Reading side chains at a minibinder interface with Cas2

How can a small protein cover a surface where greasy strand residues lie beside charged groups? It has to displace water without leaving buried polar atoms unpartnered. The surface here belongs to the CRISPR-associated endoribonuclease Cas2 from Persephonella, and the binder has 92 residues.

Target sequence: MKYLIVYDVADNKRRRKLFKLLLGYGLNVELSVFETVLDKKSLKALTSQIRQIINSKEDVVYIFPYFKEPLRNGVYKGKNYGDIFI

Starting binder: MIVYGEGDSIFIPPEGAGRLKLPRAKRAFLKLVRMLFKLGESQEFKEHVARRFRKFVRLHRRLARRELPPEDARKVEAFLRRVERLVERLLQ

Folding the sequences together gives this model.
Amino acid sequence: MKYLIVYDVADNKRRRKLFKLLLGYGLNVELSVFETVLDKKSLKALTSQIRQIINSKEDVVYIFPYFKEPLRNGVYKGKNYGDIFI
Amino acid sequence: MIVYGEGDSIFIPPEGAGRLKLPRAKRAFLKLVRMLFKLGESQEFKEHVARRFRKFVRLHRRLARRELPPEDARKVEAFLRRVERLVERLLQ
């Protein structure tokens, strides 16, 4: 599944670590914005790694399922983690 | 953590609606909204995105009223109204 990841990290060291992590998963499409293709296993691994890097009190990461086209019947269906705000 | 609906689930951090008073959360969220509408290639996708953000707004409005001190609830409400206006503008 395709995900758009948007982040805002307070600390330069943590921000650089997060940037390097995300380069291993997807494409940097704008400042602090990544486009990724992840299955459920990779999404779970990525969210765990993000939690290890960021300060949950100061930093923000959004992970949002992103589709360019609707699913077969024009409805976005199926189970996902939904919108993720870390 | 509050999950709203299957397939429409929203992961909310332990701070709940209060995180939306944080400048970084506001900036990131507004960027997310703008990027999704910029990258969306169909009206159907944009309408889907708008429905998800409207649900997000309704949930957080309810939580802010229930869980936050009045001062913080007002700050969150102001941001939620800004999100609503942005989504409707971008949907047109």

All structures and binding effects below are computed, and only experiments could confirm them. Each round mutates the current lead, the best design so far, beginning with the starting binder.

Round 1. What follows from R19K/H48R, in a loop and the second helix of the binder?

Result: Predicted affinity is about the same, and the starting design stays. Lys19 keeps the hydrogen bonds that arginine makes to the backbone of target Ser56 and Asp59, while Arg48 gives up histidine's contact with target Tyr76. The binder shifts and its N-terminus meets target Ile50 and Val61, so gains may offset losses.

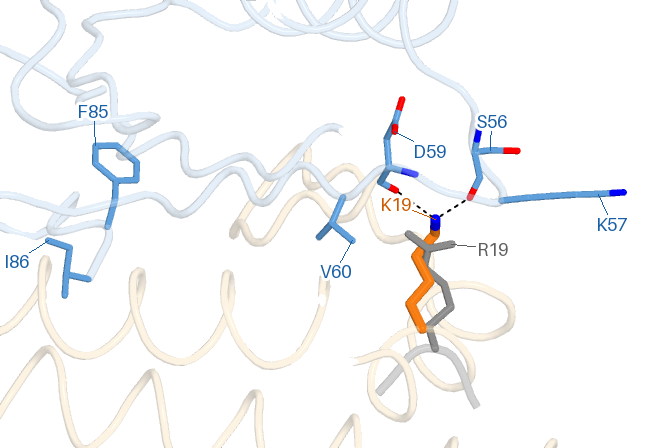
R19K near target Ser56 and Asp59, with the old side chain gray, the new one orange and target residues blue. Here and below, any dashes link polar atoms that lie close in one sampled model; the description keeps to bonds found in a majority of the models.

Round 2. Does I10M, in the binder's first strand, make a difference?

Result: Modelled binding is essentially unchanged, so the mutation is dropped. Methionine rests against target Asp83, which isoleucine only grazes. The binder's N-terminal segment gains contacts, but its Arg52 loses target Phe64 and Pro65, apparently an even trade.

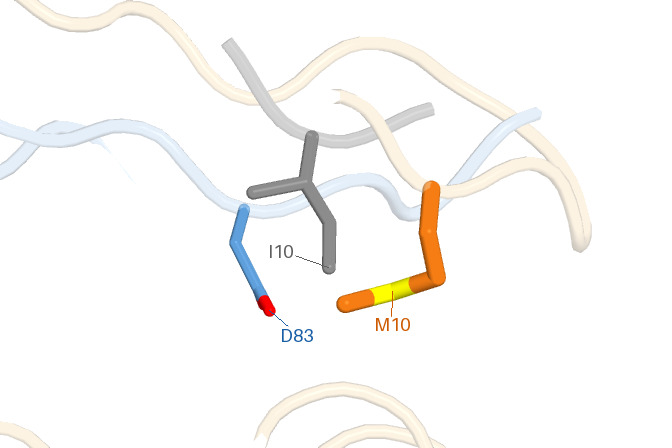
I10M beside target Asp83, with the old binder overlaid on the new pose.

Round 3. How does the binder fare with two loop mutations, P13G/E41R?

Result: It is predicted to bind more tightly and becomes the current lead. Pro13 lies against target Phe85, whereas Gly13 only brushes target Ile54, Ser56 and Asp59. Glu41 forms a salt bridge with target Lys68 but sits near the like charge of Glu69; Arg41 has no lasting partner.

In the shifted pose, binder Ser9 reaches target Phe64 and binder Ile10 reaches target Leu43 and Thr47, while binder Arg19 loses its hydrogen bonds. A more flexible loop or relief of repulsion could be responsible, but neither mutation is tested alone.

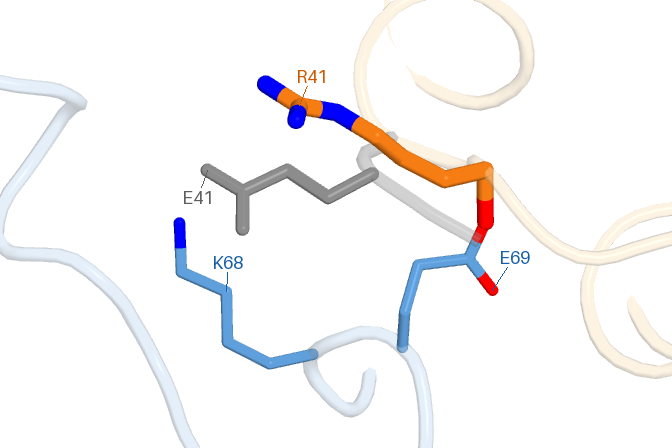
E41R with target Lys68 and Glu69.

Round 4. What does L39P do in the binder's first helix?

Result: Predicted affinity falls sharply. Leucine touches target Leu4 and Tyr66, and proline holds on to neither. The pose moves, and binder Arg52 loses its hydrogen bond to target Pro65. Proline also lacks the amide hydrogen that a helix uses, so local distortion may add to the cost.

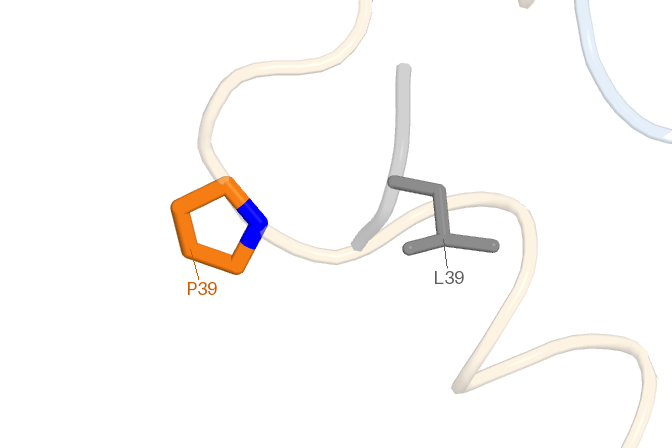
L39P, with the old binder overlaid on the new pose.

Round 5. What happens when I10T/A28L alters the first strand and first helix together?

Result: This variant is predicted to bind far more weakly. Thr10 preserves the backbone hydrogen bond with target Ile63 but loses isoleucine's packing against target Leu43, Thr47 and Ile63. Ala28 touches only target Tyr62, while Leu28 also presses on Val6, Tyr7, Asp8, Val60 and Val61. Those additions may reflect crowding, since the binder shifts and its Lys31 leaves target Val6. Either mutation could cause the decline.

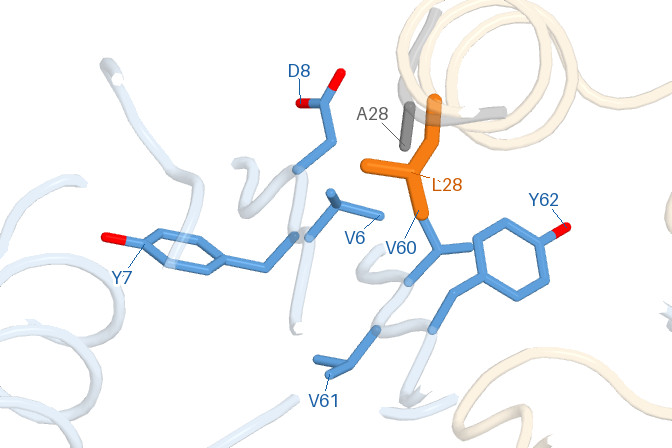
A28L among target Val6, Asp8, Val60 and Tyr62.

Round 6. How does the first helix respond to R27Y?

Result: Computed affinity falls a long way. Arg27 makes a salt bridge with target Asp8, which tyrosine scarcely reaches, and binder Pro14 also parts from target Ser56. A neutral ring is probably a poor substitute for a positive charge facing a carboxylate.

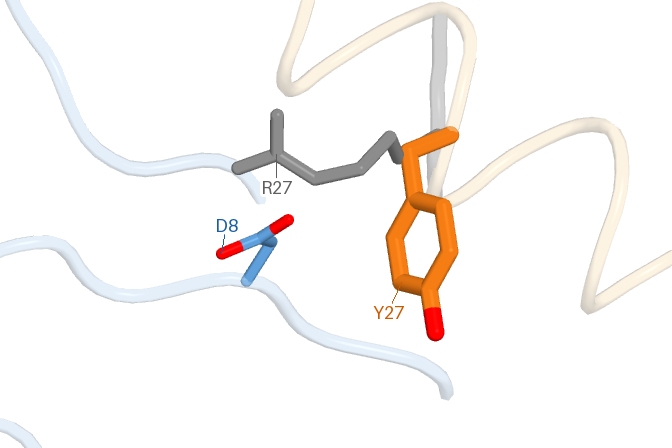
R27Y and target Asp8.

Round 7. What is the effect of L32W, midway along the same helix?

Result: Much weaker binding is predicted. Leu32 nestles among target Leu4, Val6, Tyr62 and Phe64, and tryptophan retains all but Leu4. Binder Phe11 and Phe53 also lose target Val60 and Phe64, respectively, suggesting that the large ring disturbs the surrounding fit.

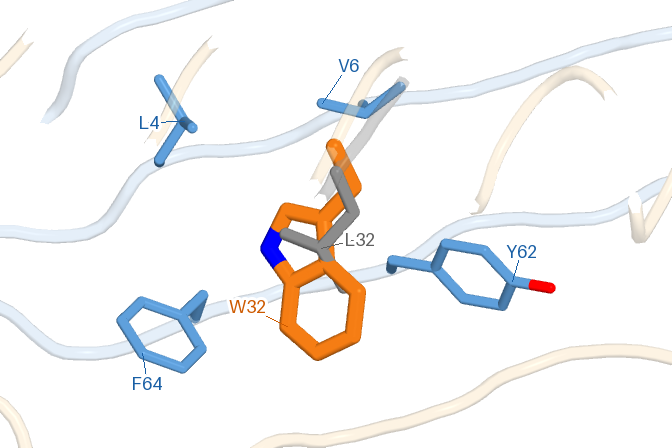
L32W among target Leu4, Val6, Tyr62 and Phe64.

Round 8. Where does S9I, just before the binder's first strand, leave the design?

Result: Predicted affinity rises, and S9I joins P13G/E41R in the current lead. Both side chains contact target Phe64, but isoleucine presumably offers the ring a better nonpolar surface than serine does. The gain comes despite a shift that separates binder Ile10 from target Thr47 and binder Leu39 from target Tyr66.

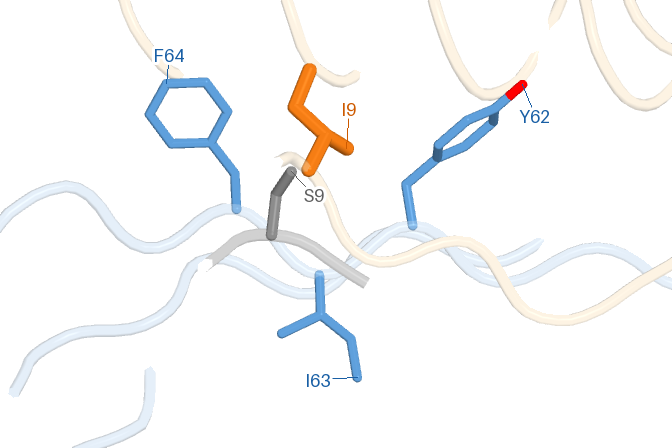
S9I near target Tyr62, Ile63 and Phe64, with the old binder overlaid on the new pose.

Round 9. Does exchanging rings with F29H matter in the first helix?

Result: The variant is expected to bind far more weakly. Histidine meets target Tyr62 just as phenylalanine does, but the pose changes and the backbone of binder Ala25 loses its hydrogen bond to that tyrosine. The smaller, more polar ring may support this arrangement less well.

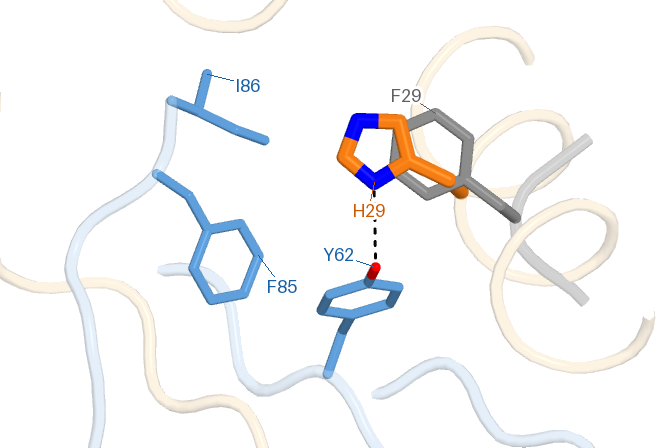
F29H with target Tyr62, Phe85 and Ile86.

Round 10. What comes of adding a hydroxyl in the second helix with F45Y?

Result: Predicted affinity falls. Phe45 leans on target Tyr66, whereas Tyr45 only skims target Phe67. Binder Leu39 regains target Tyr66 as the pose adjusts, evidently without making up the loss. The hydroxyl may be awkward to accommodate here.

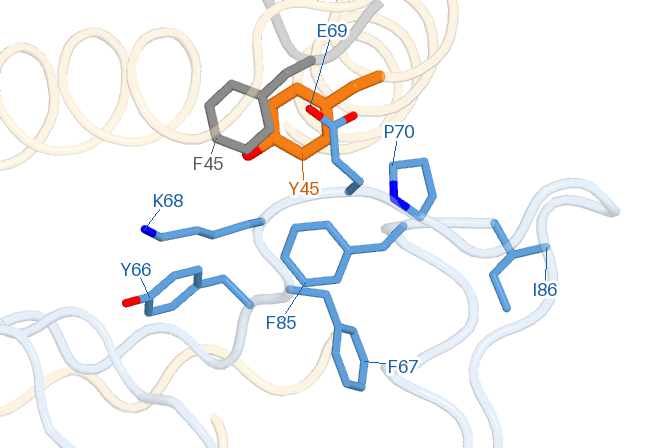
F45Y near target Tyr66, Phe67 and Lys68.

Round 11. How does F45E compare at the same position?

Result: It is predicted to bind more weakly than the current lead. Glutamate loses target Tyr66 and finds no stable replacement, although binder Leu39 again picks up that ring. Both substitutions add polarity, which suggests a preference for a nonpolar side chain.

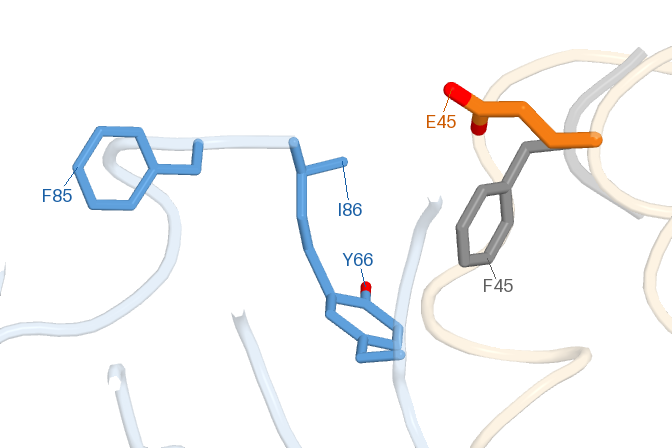
F45E with target Tyr66, Phe85 and Ile86.

Round 12. What does A25R bring to the early part of the first helix?

Result: Modelled affinity falls steeply. Arginine reaches target Val60, but the binder moves and the hydrogen bond from the Ala25 backbone to target Tyr62 disappears. The long side chain probably prevents the close approach that alanine allows.

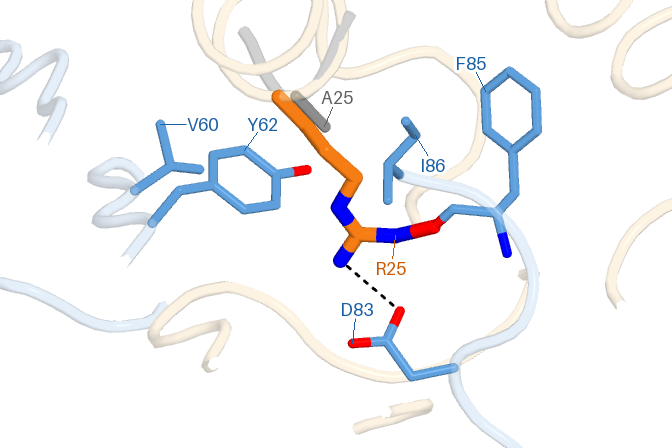
A25R near target Val60 and Tyr62, with the old binder overlaid on the new pose.

Round 13. What changes when I12V shortens a side chain in the first strand?

Result: Weaker binding is predicted. Valine keeps the backbone hydrogen bond with target Val61 and the contacts with target Ile50, Arg51 and Ile54, but loses Thr47. Isoleucine's extra carbon seems to help fill the space against this target helix. A new contact between binder His48 and target Tyr81 does not compensate.

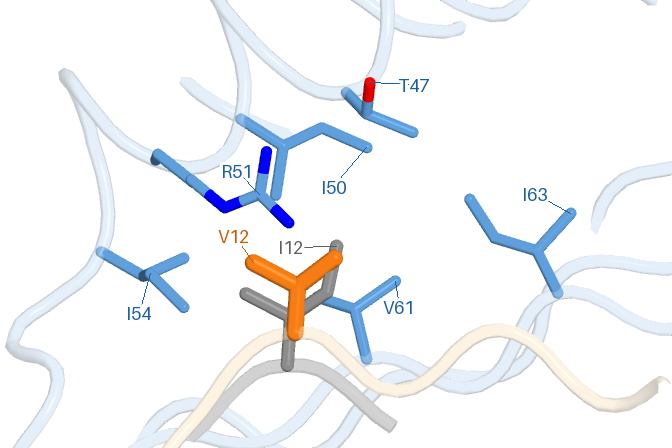
I12V beside target Thr47, Ile50, Arg51, Ile54 and Val61.

Round 14. How does removing a hydroxyl with Y4F, in the N-terminal loop, turn out?

Result: Computed affinity falls. Tyr4 sits against target Phe67, while Phe4 has no persistent contact in the altered pose. No hydrogen bond from the hydroxyl to the target is seen, so the contacts leave its role unexplained.

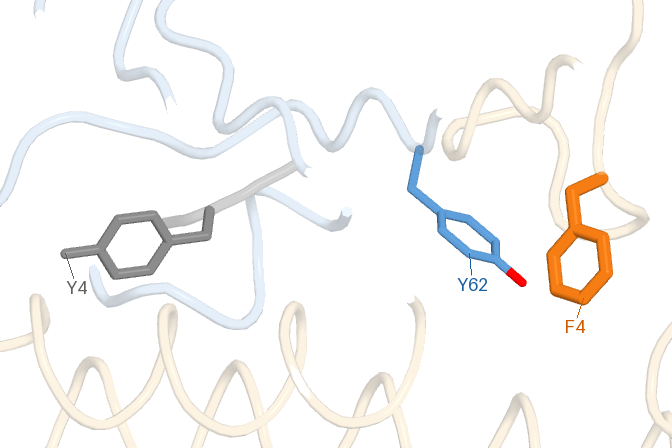
Y4F and target Tyr62, with the old binder overlaid on the new pose.

Round 15. What does R27Y do now that the current lead carries Ile9?

Result: Predicted affinity again falls sharply. The salt bridge to target Asp8 gives way to a glancing touch, and the pose shifts. The same loss in two backgrounds strengthens the case that this charge pair matters.

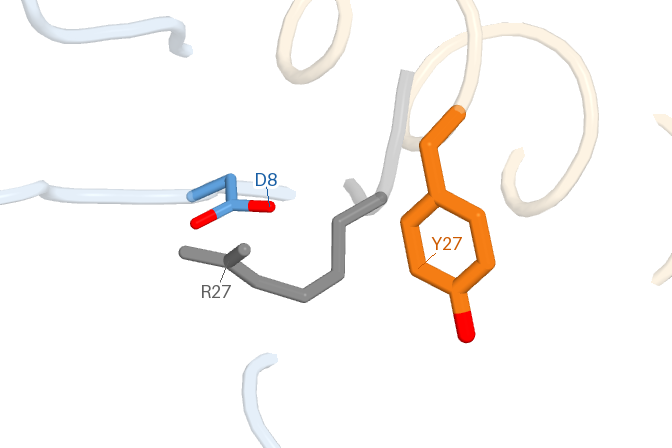
R27Y next to target Asp8.

Round 16. What is the consequence of L36A in the first helix?

Result: The design is predicted to bind more tightly, and the mutation is kept. Leu36 contacts target Leu4, Phe64 and Tyr66, and alanine retains only Phe64. As the binder resettles, however, its Met35 gains target Leu4 and its Leu39 gains target Phe64 and Tyr66, though its Ile10 leaves target Leu43. The smaller residue may let its neighbours cover the patch more comfortably.

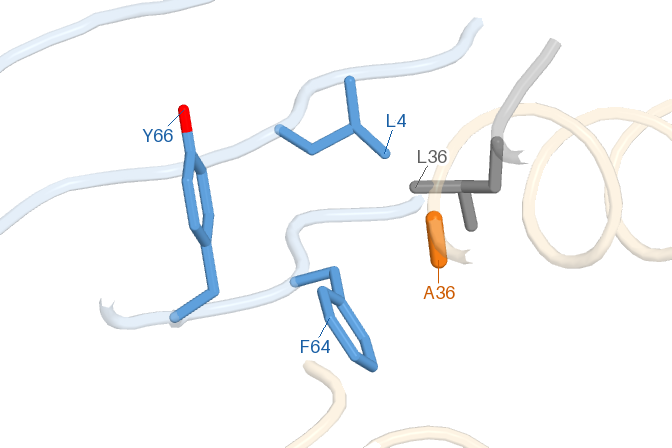
L36A with target Leu4, Phe64 and Tyr66.

The best design overall carries S9I/P13G/L36A/E41R. Its interface is modelled with confidence, and it is predicted to bind far more tightly than the start.

Final binder: MIVYGEGDIIFIGPEGAGRLKLPRAKRAFLKLVRMAFKLGRSQEFKEHVARRFRKFVRLHRRLARRELPPEDARKVEAFLRRVERLVERLLQ

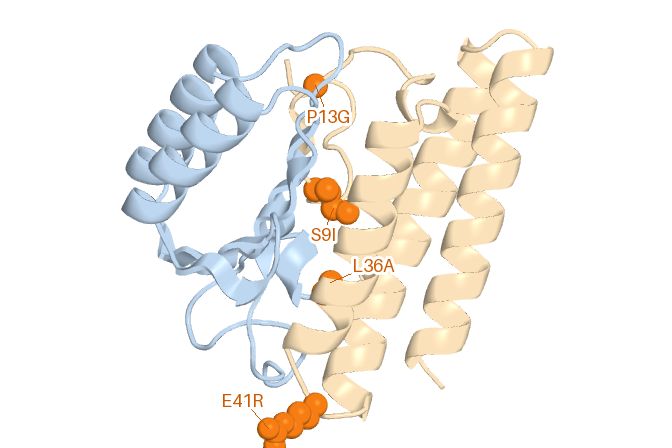
The final complex, with the target pale blue, the binder pale orange and side chains that differ from the start as orange spheres.

What does this target want from a binder? The predictions favor a helix that lays moderately sized nonpolar side chains, binder Leu32, Met35 and Leu39, across the target patch of Leu4, Val6, Tyr62, Phe64 and Tyr66. Alanine suits binder positions 25 and 36, and possibly 28, although that position is never changed alone. Binder Phe29 against target Tyr62 and the positive charge of binder Arg27 against target Asp8 are both worth preserving.

They also favor a binder strand whose Ile10 and Ile12 pair with the backbone of target Ile63 and Val61, preceded by a hydrophobic residue at position 9 facing target Phe64. Elsewhere in the binder, Tyr4 and Phe45 outperform the alternatives tried, and Gly13 and Arg41 are supported only as a pair. The changes to avoid are proline at 39, bulk at 25 or 32, added polarity at 29 or 45, a shorter side chain at 12 and loss of the charge at 27.